# Shaping a nanobody against Arcobacter precorrin-2 dehydrogenase

A loop tyrosine is the landmark of this site on precorrin-2 dehydrogenase from Arcobacter. In the starting complex, it lay against both the nanobody's framework and CDR2, the second of its three binding loops.

Target sequence: MNAFPISLNLKNRKILVVGAGKIATNKIKKLLNFTNDIVVLAPTISCVIKGFYIKTLEKEYEKKDIEGFNIVIACVDDINLQKEIYQHTRDKNILYTCSDVLELCDFTFTSMLKKDDLIISISTNGTSPSFSKELKNYLENIIPNSVGDFLKEMKTLRNTLPKGKSRMELLKKKSKDFIENWK

Starting nanobody: QVQLQESGGGLVQPGGSLRLSCSASGSGVSSAPLGWYRQALGKQRELVANIKNILIIDYIDSVKGRFTISRDNAKNMVYLQMNSLKPEDTAVYFCNAEVRWYAGRYVRENYWGQGTQVTVSS

Here is the predicted structure of the unmutated complex.
Amino acid sequence: MNAFPISLNLKNRKILVVGAGKIATNKIKKLLNFTNDIVVLAPTISCVIKGFYIKTLEKEYEKKDIEGFNIVIACVDDINLQKEIYQHTRDKNILYTCSDVLELCDFTFTSMLKKDDLIISISTNGTSPSFSKELKNYLENIIPNSVGDFLKEMKTLRNTLPKGKSRMELLKKKSKDFIENWK
Amino acid sequence: QVQLQESGGGLVQPGGSLRLSCSASGSGVSSAPLGWYRQALGKQRELVANIKNILIIDYIDSVKGRFTISRDNAKNMVYLQMNSLKPEDTAVYFCNAEVRWYAGRYVRENYWGQGTQVTVSS
């Protein structure tokens, strides 16, 4: 898989999650920080998922269910179903991912750290998911919770100071000084 | 078929508190963003607070730290706890639901309650 790191804009993108187990629940929680345009489809859907204030459909998957969606996430144990949904999404301008067949995935979820506007995505290209998790935990512990307030200050300075080299150098210095205090 | 009904408005002194309630029922409401807007005399309706899902809760800057929005889908209720009220908070407060449909149909419909008056004066 040639995984290129990007930030995907979820505005006006409708997401179908097929499956409602632990894998689905964890992926939905990651998405809920960014969007509410999620529909969860499974024969049985727990009160936990219903408590997320998102649309649910209690039914078996059918080919027509992907109509109108831009992103489809298969979180079912059935590998044949994962392959079937993959085929249904081809040539329809739909980004597809599933749990167990990497070669069918148009994208994957990474370890993600989010502190206000700071977003860090960690990938080892599948080499070590456990390393990615531990690196996320490490960064979460050393990055101060004040980073959100710092980023707001930086945005204010960029918006209020004259564009040019002096502003660029000031913002660079403030960023460097802030990060050096993480030690 | 979506029905929104506000209550809990009234007259309060500066620094006081009020809790607004909205009964929000109907098709698609349990999965819809729910929020509170306000409209002061002679001004446009503005967002106060919005729950888009369990994790995304937005506030207009002027009420951050003073107002808290919450919802209880089991009771079909959305609430606005208003603390440290200021004369500038005087307005009619409206409950809002943005109902959407999926599975091949995208329908974005905004539903509003009748409004409840909040007046902050000494």

All structures and binding outcomes here were predicted by a model, not measured. Numbering is sequential along each chain and follows no antibody scheme. Every substitution was made in the binder, on the best design so far, called the current lead.

The tyrosine was target Tyr53. Around it, CDR1 met target Ile54 and Lys55, CDR2 covered target Leu32 through Asn36, and CDR3 reached target Lys14 and Asp37.

## The loops around target Tyr53 and Asn36

Trial 1 combined Ser31Gly in CDR1 with Asn53Thr in CDR2, and in the prediction the variant looked like a worse binder than the starting design. Binder Ser31 had rested against target Ile54 and Lys55, while binder Asn53 had hydrogen-bonded to the backbone of target Leu32 and Thr35. The variant could not be placed reliably. The shorter threonine may have missed those bonds, but either substitution could have been responsible.

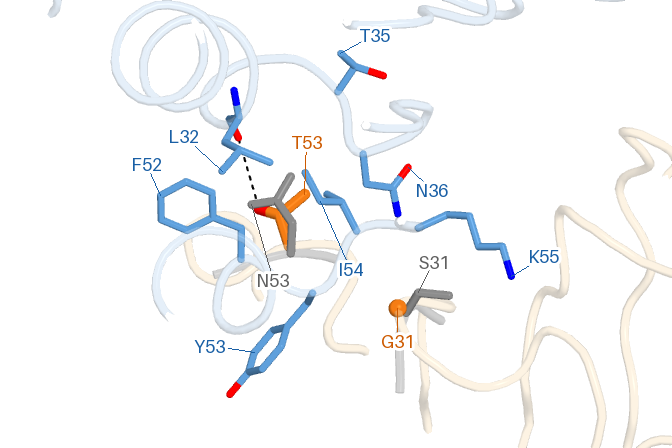
Asn53Thr and Ser31Gly near target Leu32, Thr35, Ile54 and Lys55, with old side chains gray, new ones orange and target residues blue. In every panel, a dashed line is a polar contact in that particular model; the text goes by what most predictions agree on, which may be fewer bonds.

Trial 2 made Ile54Asn in CDR2, which, per the model, probably impaired recognition of the target. The binder's isoleucine had lain against target Phe52 and Tyr53 and shared a main-chain hydrogen bond with Phe52. No dependable pose emerged. Asparagine offers the same backbone groups, so the likelier cost was the loss of a hydrophobic side chain beside aromatic residues.

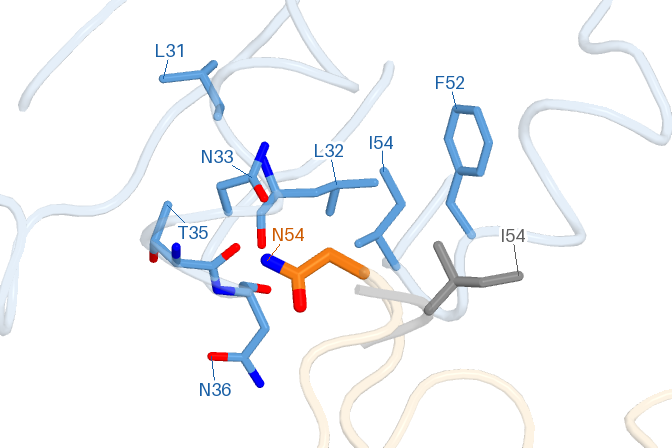
Ile54Asn near target Leu32 and Phe52, with the variant laid onto the earlier design's pose.

Trial 3 changed the binder by Ser31Ile and, in CDR3, Arg100His. Predicted binding was impaired. Binder Arg100 had formed a salt bridge with target Asp37, which a shorter, mostly neutral histidine would struggle to keep. Isoleucine also added bulk beside target Ile54 and Lys55. The pose was uncertain, the effects were inseparable, and the starting design remained the current lead.

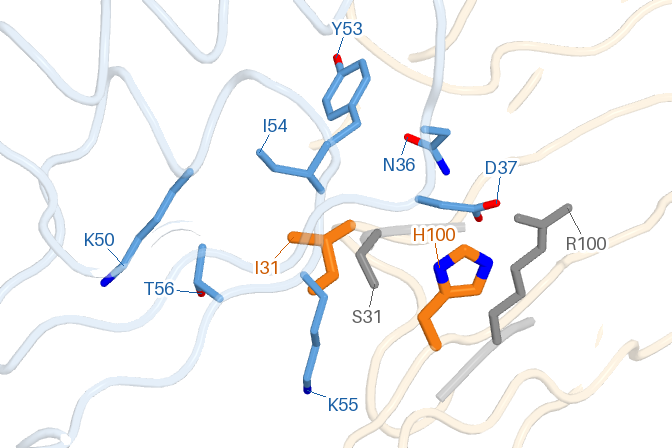
Ser31Ile and Arg100His with target Asp37, Ile54 and Lys55.

Trial 4 introduced Ile56Met in CDR2, and with it the nanobody was expected to outbind the current lead. Isoleucine had touched target Leu32 through Thr35, whereas methionine kept to Phe34 and Thr35. Elsewhere, binder Arg108 gained a salt bridge to target Asp37. A flexible, unbranched side chain may have let the binder settle more comfortably. Ile56Met was carried forward.

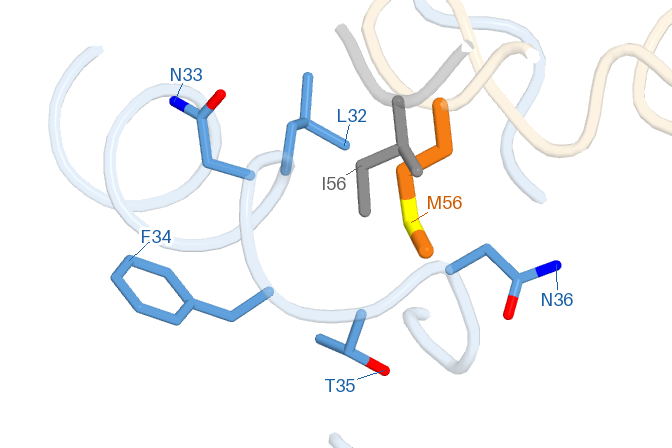
Ile56Met beside target Leu32 through Asn36.

## CDR3, CDR1 and the strand at target Lys55

Trial 5 paired Tyr102Val with Ala103Gly in CDR3, and the modelled grip on the target was tighter than before. Neither residue at binder position 102 made lasting contact. Binder Gly103, unlike the alanine, formed a backbone hydrogen bond to target Lys55. Binder Trp101 also came against target Lys14, while the salt bridge from binder Arg108 disappeared. Glycine's backbone freedom may have helped the loop approach, although neither substitution was tested alone. Both were kept.

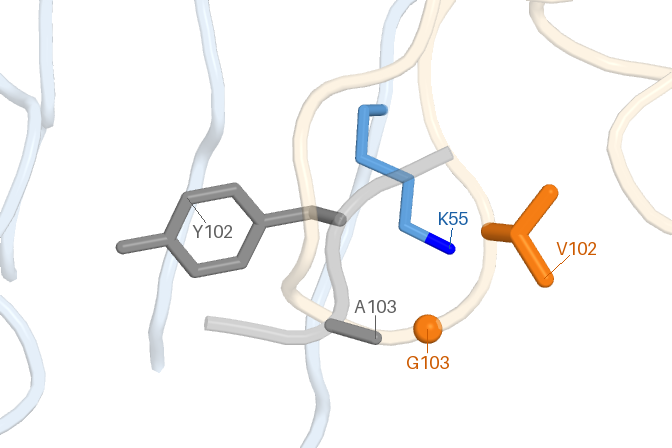
Tyr102Val and Ala103Gly near target Lys55, with the old binder laid onto the new pose.

Trial 6 made Ser31Met, and predicted engagement of the target waned sharply. Methionine still met target Ile54 and Lys55, but binder Trp101 lost its contact with target Lys14. The larger side chain may have shifted the binder enough to disturb another loop.

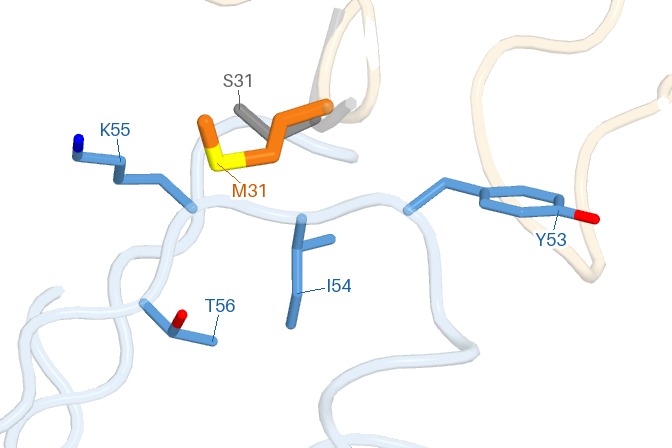
Ser31Met beside target Tyr53, Ile54 and Lys55.

Trial 7 combined Pro33Ile in CDR1 with Gly104Ala in CDR3, giving what looked in the model like a better binder than the current lead. Before and after, binder position 33 only grazed target Asn36, and position 104 only grazed target Leu57. In the framework, binder Arg71 gained a backbone hydrogen bond to target Tyr53. Replacing proline or glycine alters backbone preferences, so the benefit may have come through loop shape. Both substitutions were carried forward.

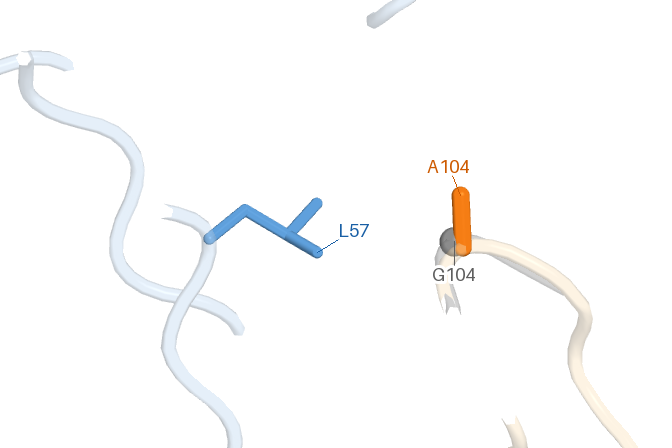
Gly104Ala beside target Leu57.

Trial 8 made Ser30Arg in CDR1, which, according to the model, probably left recognition intact. Both side chains were only marginally in touch with target Tyr53, and the added charge found no partner. The substitution was not adopted.

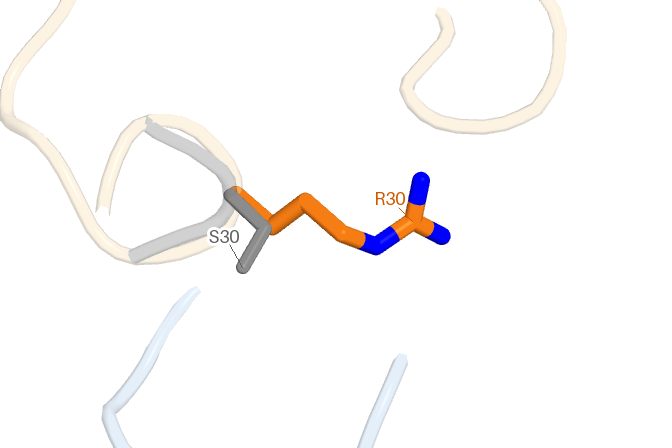
Ser30Arg, with no target residue close enough to be drawn.

## Contacts from target Lys14 to Lys55

Trial 9 changed the binder by Lys52Glu in CDR2 and Tyr106Leu in CDR3. What followed was a large loss of predicted binding. Binder Lys52 had lain against target Asn36, and binder Tyr106 against target Lys14, but the variant had no trustworthy placement. A negative charge near target Asp37 could have been unfavorable, as could removing an aromatic face from beside the target's lysine.

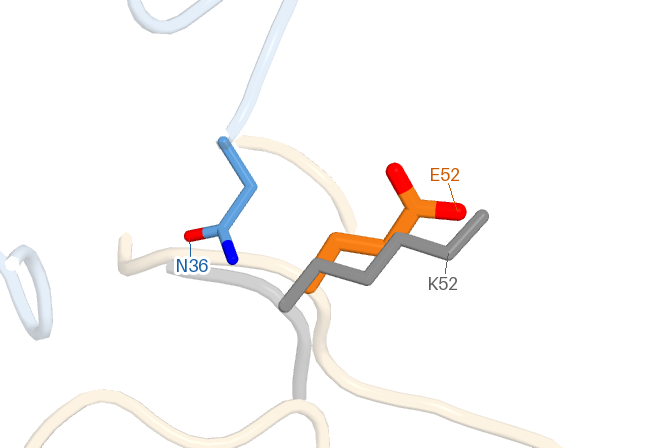
Lys52Glu beside target Asn36.

Trial 10 introduced Leu55Asn in CDR2 and Gly103Met, with which the binder was expected to fall far short of the current lead. Binder Leu55 had covered target Leu32 and Asn33, and binder Gly103 had bonded to target Lys55. The model settled on no clear arrangement. Lost hydrophobic contact, a more constrained CDR3, or both might explain the result.

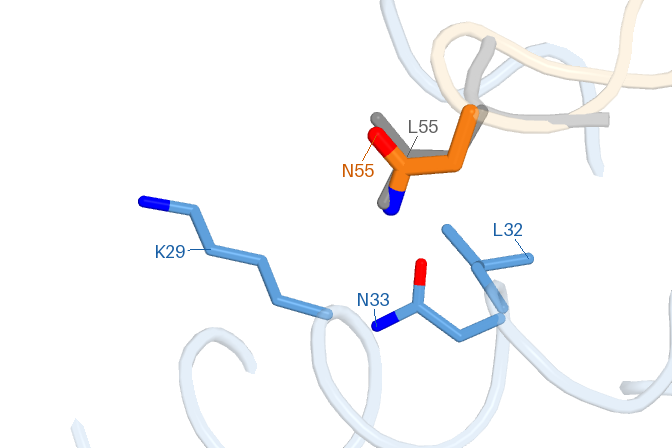
Leu55Asn near target Lys29, Leu32 and Asn33.

Trial 11 paired Val102Ser with Gly103Tyr, and the computed grip was much looser than before. Again the variant could not be positioned with confidence. Binder Val102 had no stable contact to lose, so suspicion fell on the bulky ring replacing the glycine bonded to target Lys55. That reading fit the alanine and methionine results too, though each involved a second substitution.

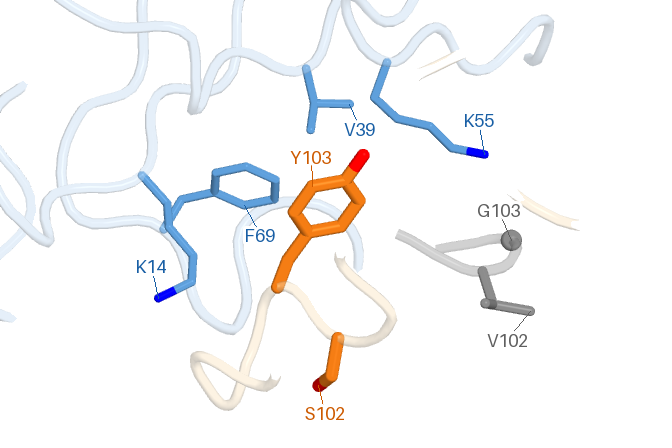
Gly103Tyr and Val102Ser near target Lys14, Val39, Lys55 and Phe69, with the variant laid onto the earlier design's pose.

Trial 12 made Ser31Val, and modelled engagement fell steeply. Valine kept serine's contact with target Ile54 but not with Lys55. Binder Arg71 lost its hydrogen bond to target Tyr53, and binder Trp101 parted from target Phe69, which it touched in the current lead. Binder Met56 regained contact with target Phe34. Even modest hydrophobic bulk at position 31 apparently unsettled the wider interface. The current lead remained the design from trial 7.

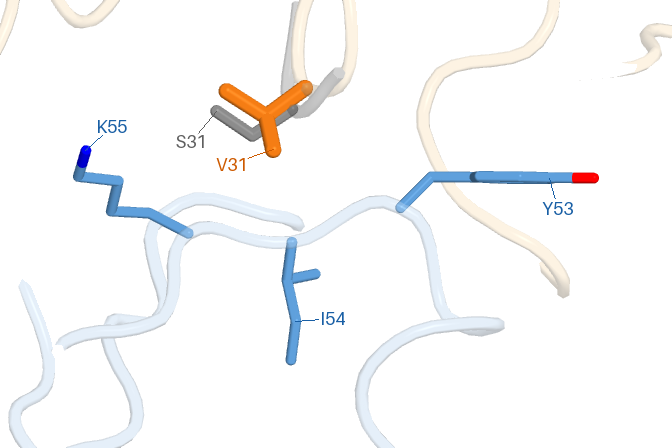
Ser31Val beside target Tyr53, Ile54 and Lys55.

## The surroundings of target Leu32 and Tyr53

Trial 13 made Leu55Tyr, which in the prediction looked neither better nor worse than the current lead. Tyrosine preserved the contacts with target Leu32 and Asn33 and extended to Lys29, while binder Arg71 lost its hydrogen bond to target Tyr53. The gain and loss may have offset each other, and leucine stayed.

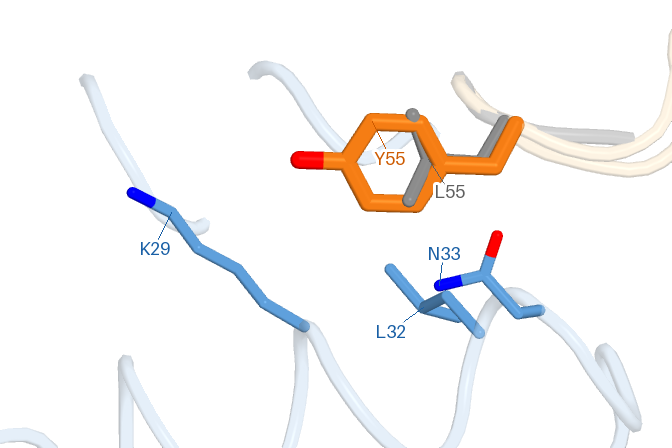
Leu55Tyr near target Lys29, Leu32 and Asn33.

Trial 14 made Ile51Val in CDR2, and per the model, recognition was probably unaffected. In the current lead the isoleucine only brushed target Tyr53, whereas valine rested against it more fully. These similar, branched hydrophobic residues seemed interchangeable here, and the substitution was not kept.

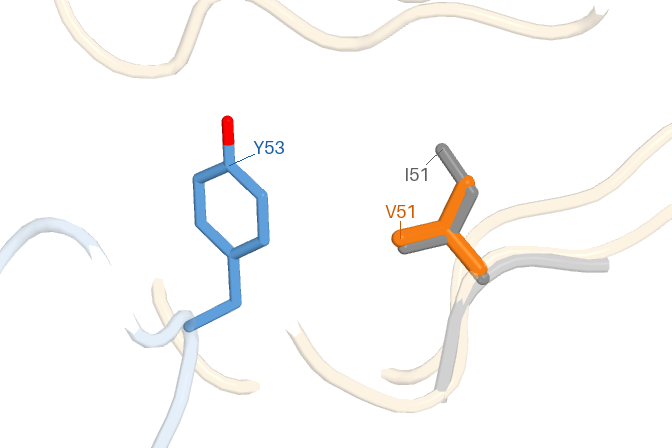
Ile51Val beside target Tyr53.

Trial 15 changed the binder by Ser30Gly, with no net effect on predicted binding. Glycine, like serine, scarcely reached target Tyr53. Together with the arginine result, this suggested that side-chain size mattered little at binder position 30. Serine was retained.

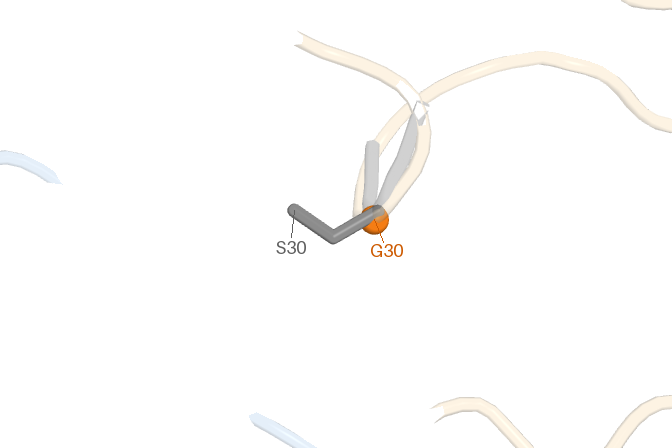
Ser30Gly, with no target residue near enough to appear.

Trial 16 introduced Met56Arg and, in CDR3, Glu109Arg, with which the binder was expected to track the current lead closely. Binder Met56 by then lay against target Leu32, Asn33 and Thr35, and arginine kept Leu32 and Asn33. Its long, flexible stem may have stood in for methionine. Binder position 109 made no persistent contact with either charge. Neither substitution was carried forward.

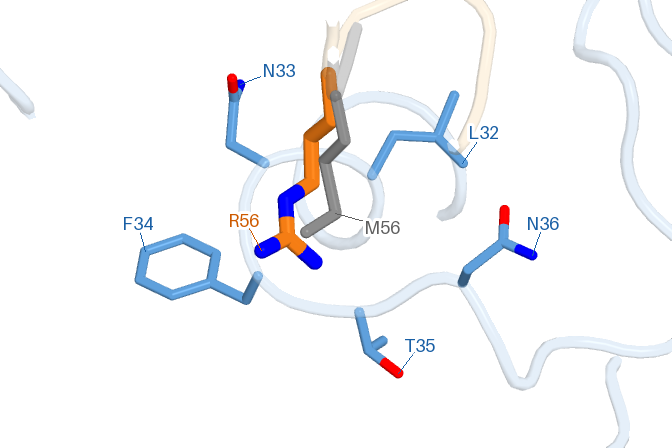
Met56Arg beside target Leu32, Asn33 and Thr35.

Trial 17 paired Ser31Met with Asn53Gln, and the predicted grip was far looser than before. No reliable pose was found. Glutamine's extra carbon could have misplaced the amide that bonded to the backbone of target Leu32 and Thr35. However, Ser31Met alone had already been very costly, so glutamine's share was unknown.

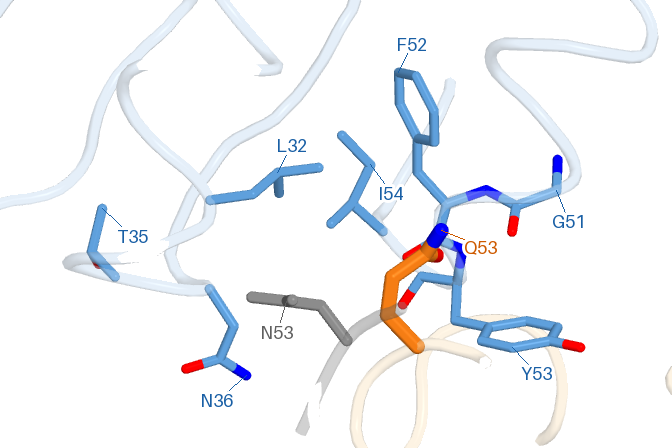
Asn53Gln among target Leu32, Thr35, Asn36 and Phe52.

Trial 18 made Ser31Met alone on the current lead, and computed engagement again dropped sharply. Methionine stayed against target Ile54 and Lys55, but binder Arg71 lost its hydrogen bond to target Tyr53, and binder Trp101 left target Lys14 and Phe69. As in trial 6, local contacts survived while others gave way, and the substitution was discarded.

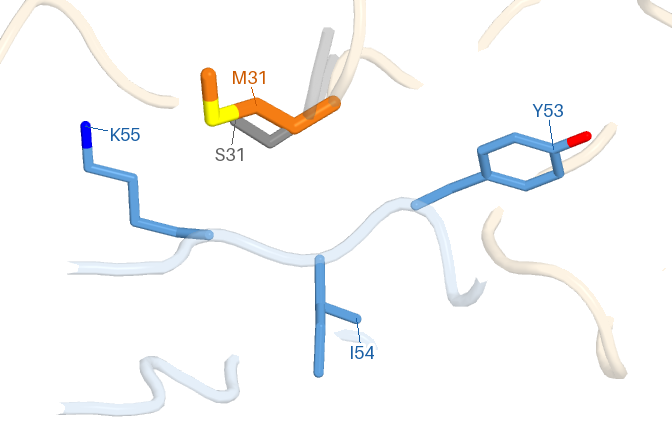
Ser31Met with target Tyr53, Ile54 and Lys55.

## The whole interface

The best design overall came from trial 7 and carried Pro33Ile, Ile56Met, Tyr102Val, Ala103Gly and Gly104Ala. It was predicted to bind far better than the start, with moderate confidence in the modelled interface.

Final nanobody: QVQLQESGGGLVQPGGSLRLSCSASGSGVSSAILGWYRQALGKQRELVANIKNILMIDYIDSVKGRFTISRDNAKNMVYLQMNSLKPEDTAVYFCNAEVRWVGARYVRENYWGQGTQVTVSS

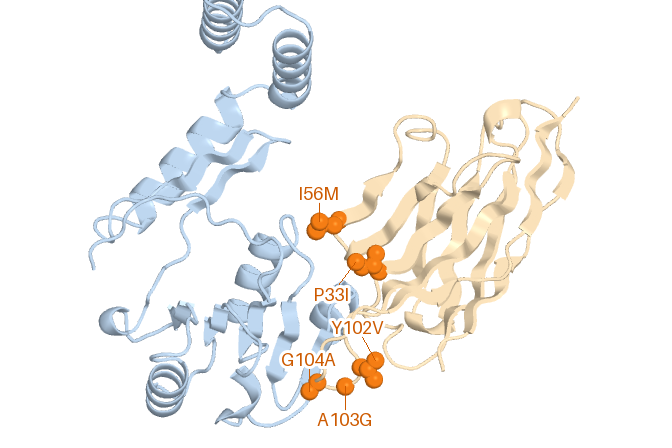
The final complex, with the target pale blue, the binder pale orange and the side chains that differ from the start as orange spheres.

The predictions favored a binder anchored by backbone hydrogen bonds and the side-chain contacts around them. In CDR2, that meant Asn53 against the backbone of target Leu32 and Thr35, hydrophobic Ile54 beside target Phe52 and Tyr53, leucine or tyrosine at position 55, and a long, flexible side chain at 56. Binder Lys52 met target Asn36, while framework Arg71 and Asn73 held target Tyr53.

In CDR3, the favored arrangement had Arg100 paired with target Asp37, aromatic Trp101 spread over target Lys14, Val39, Lys55 and Phe69, Gly103 bonded to target Lys55, and Tyr106 against target Lys14. Binder positions 30, 51 and 109 tolerated the substitutions tried.

Most clearly, the predictions favored small, polar serine at binder position 31 over larger hydrophobic residues, and they also argued against asparagine at 54. On the weaker evidence of paired substitutions, they favored avoiding bulk at binder position 103, a negative charge at 52, asparagine at 55, and the replacement of Asn53, Arg100 or Tyr106.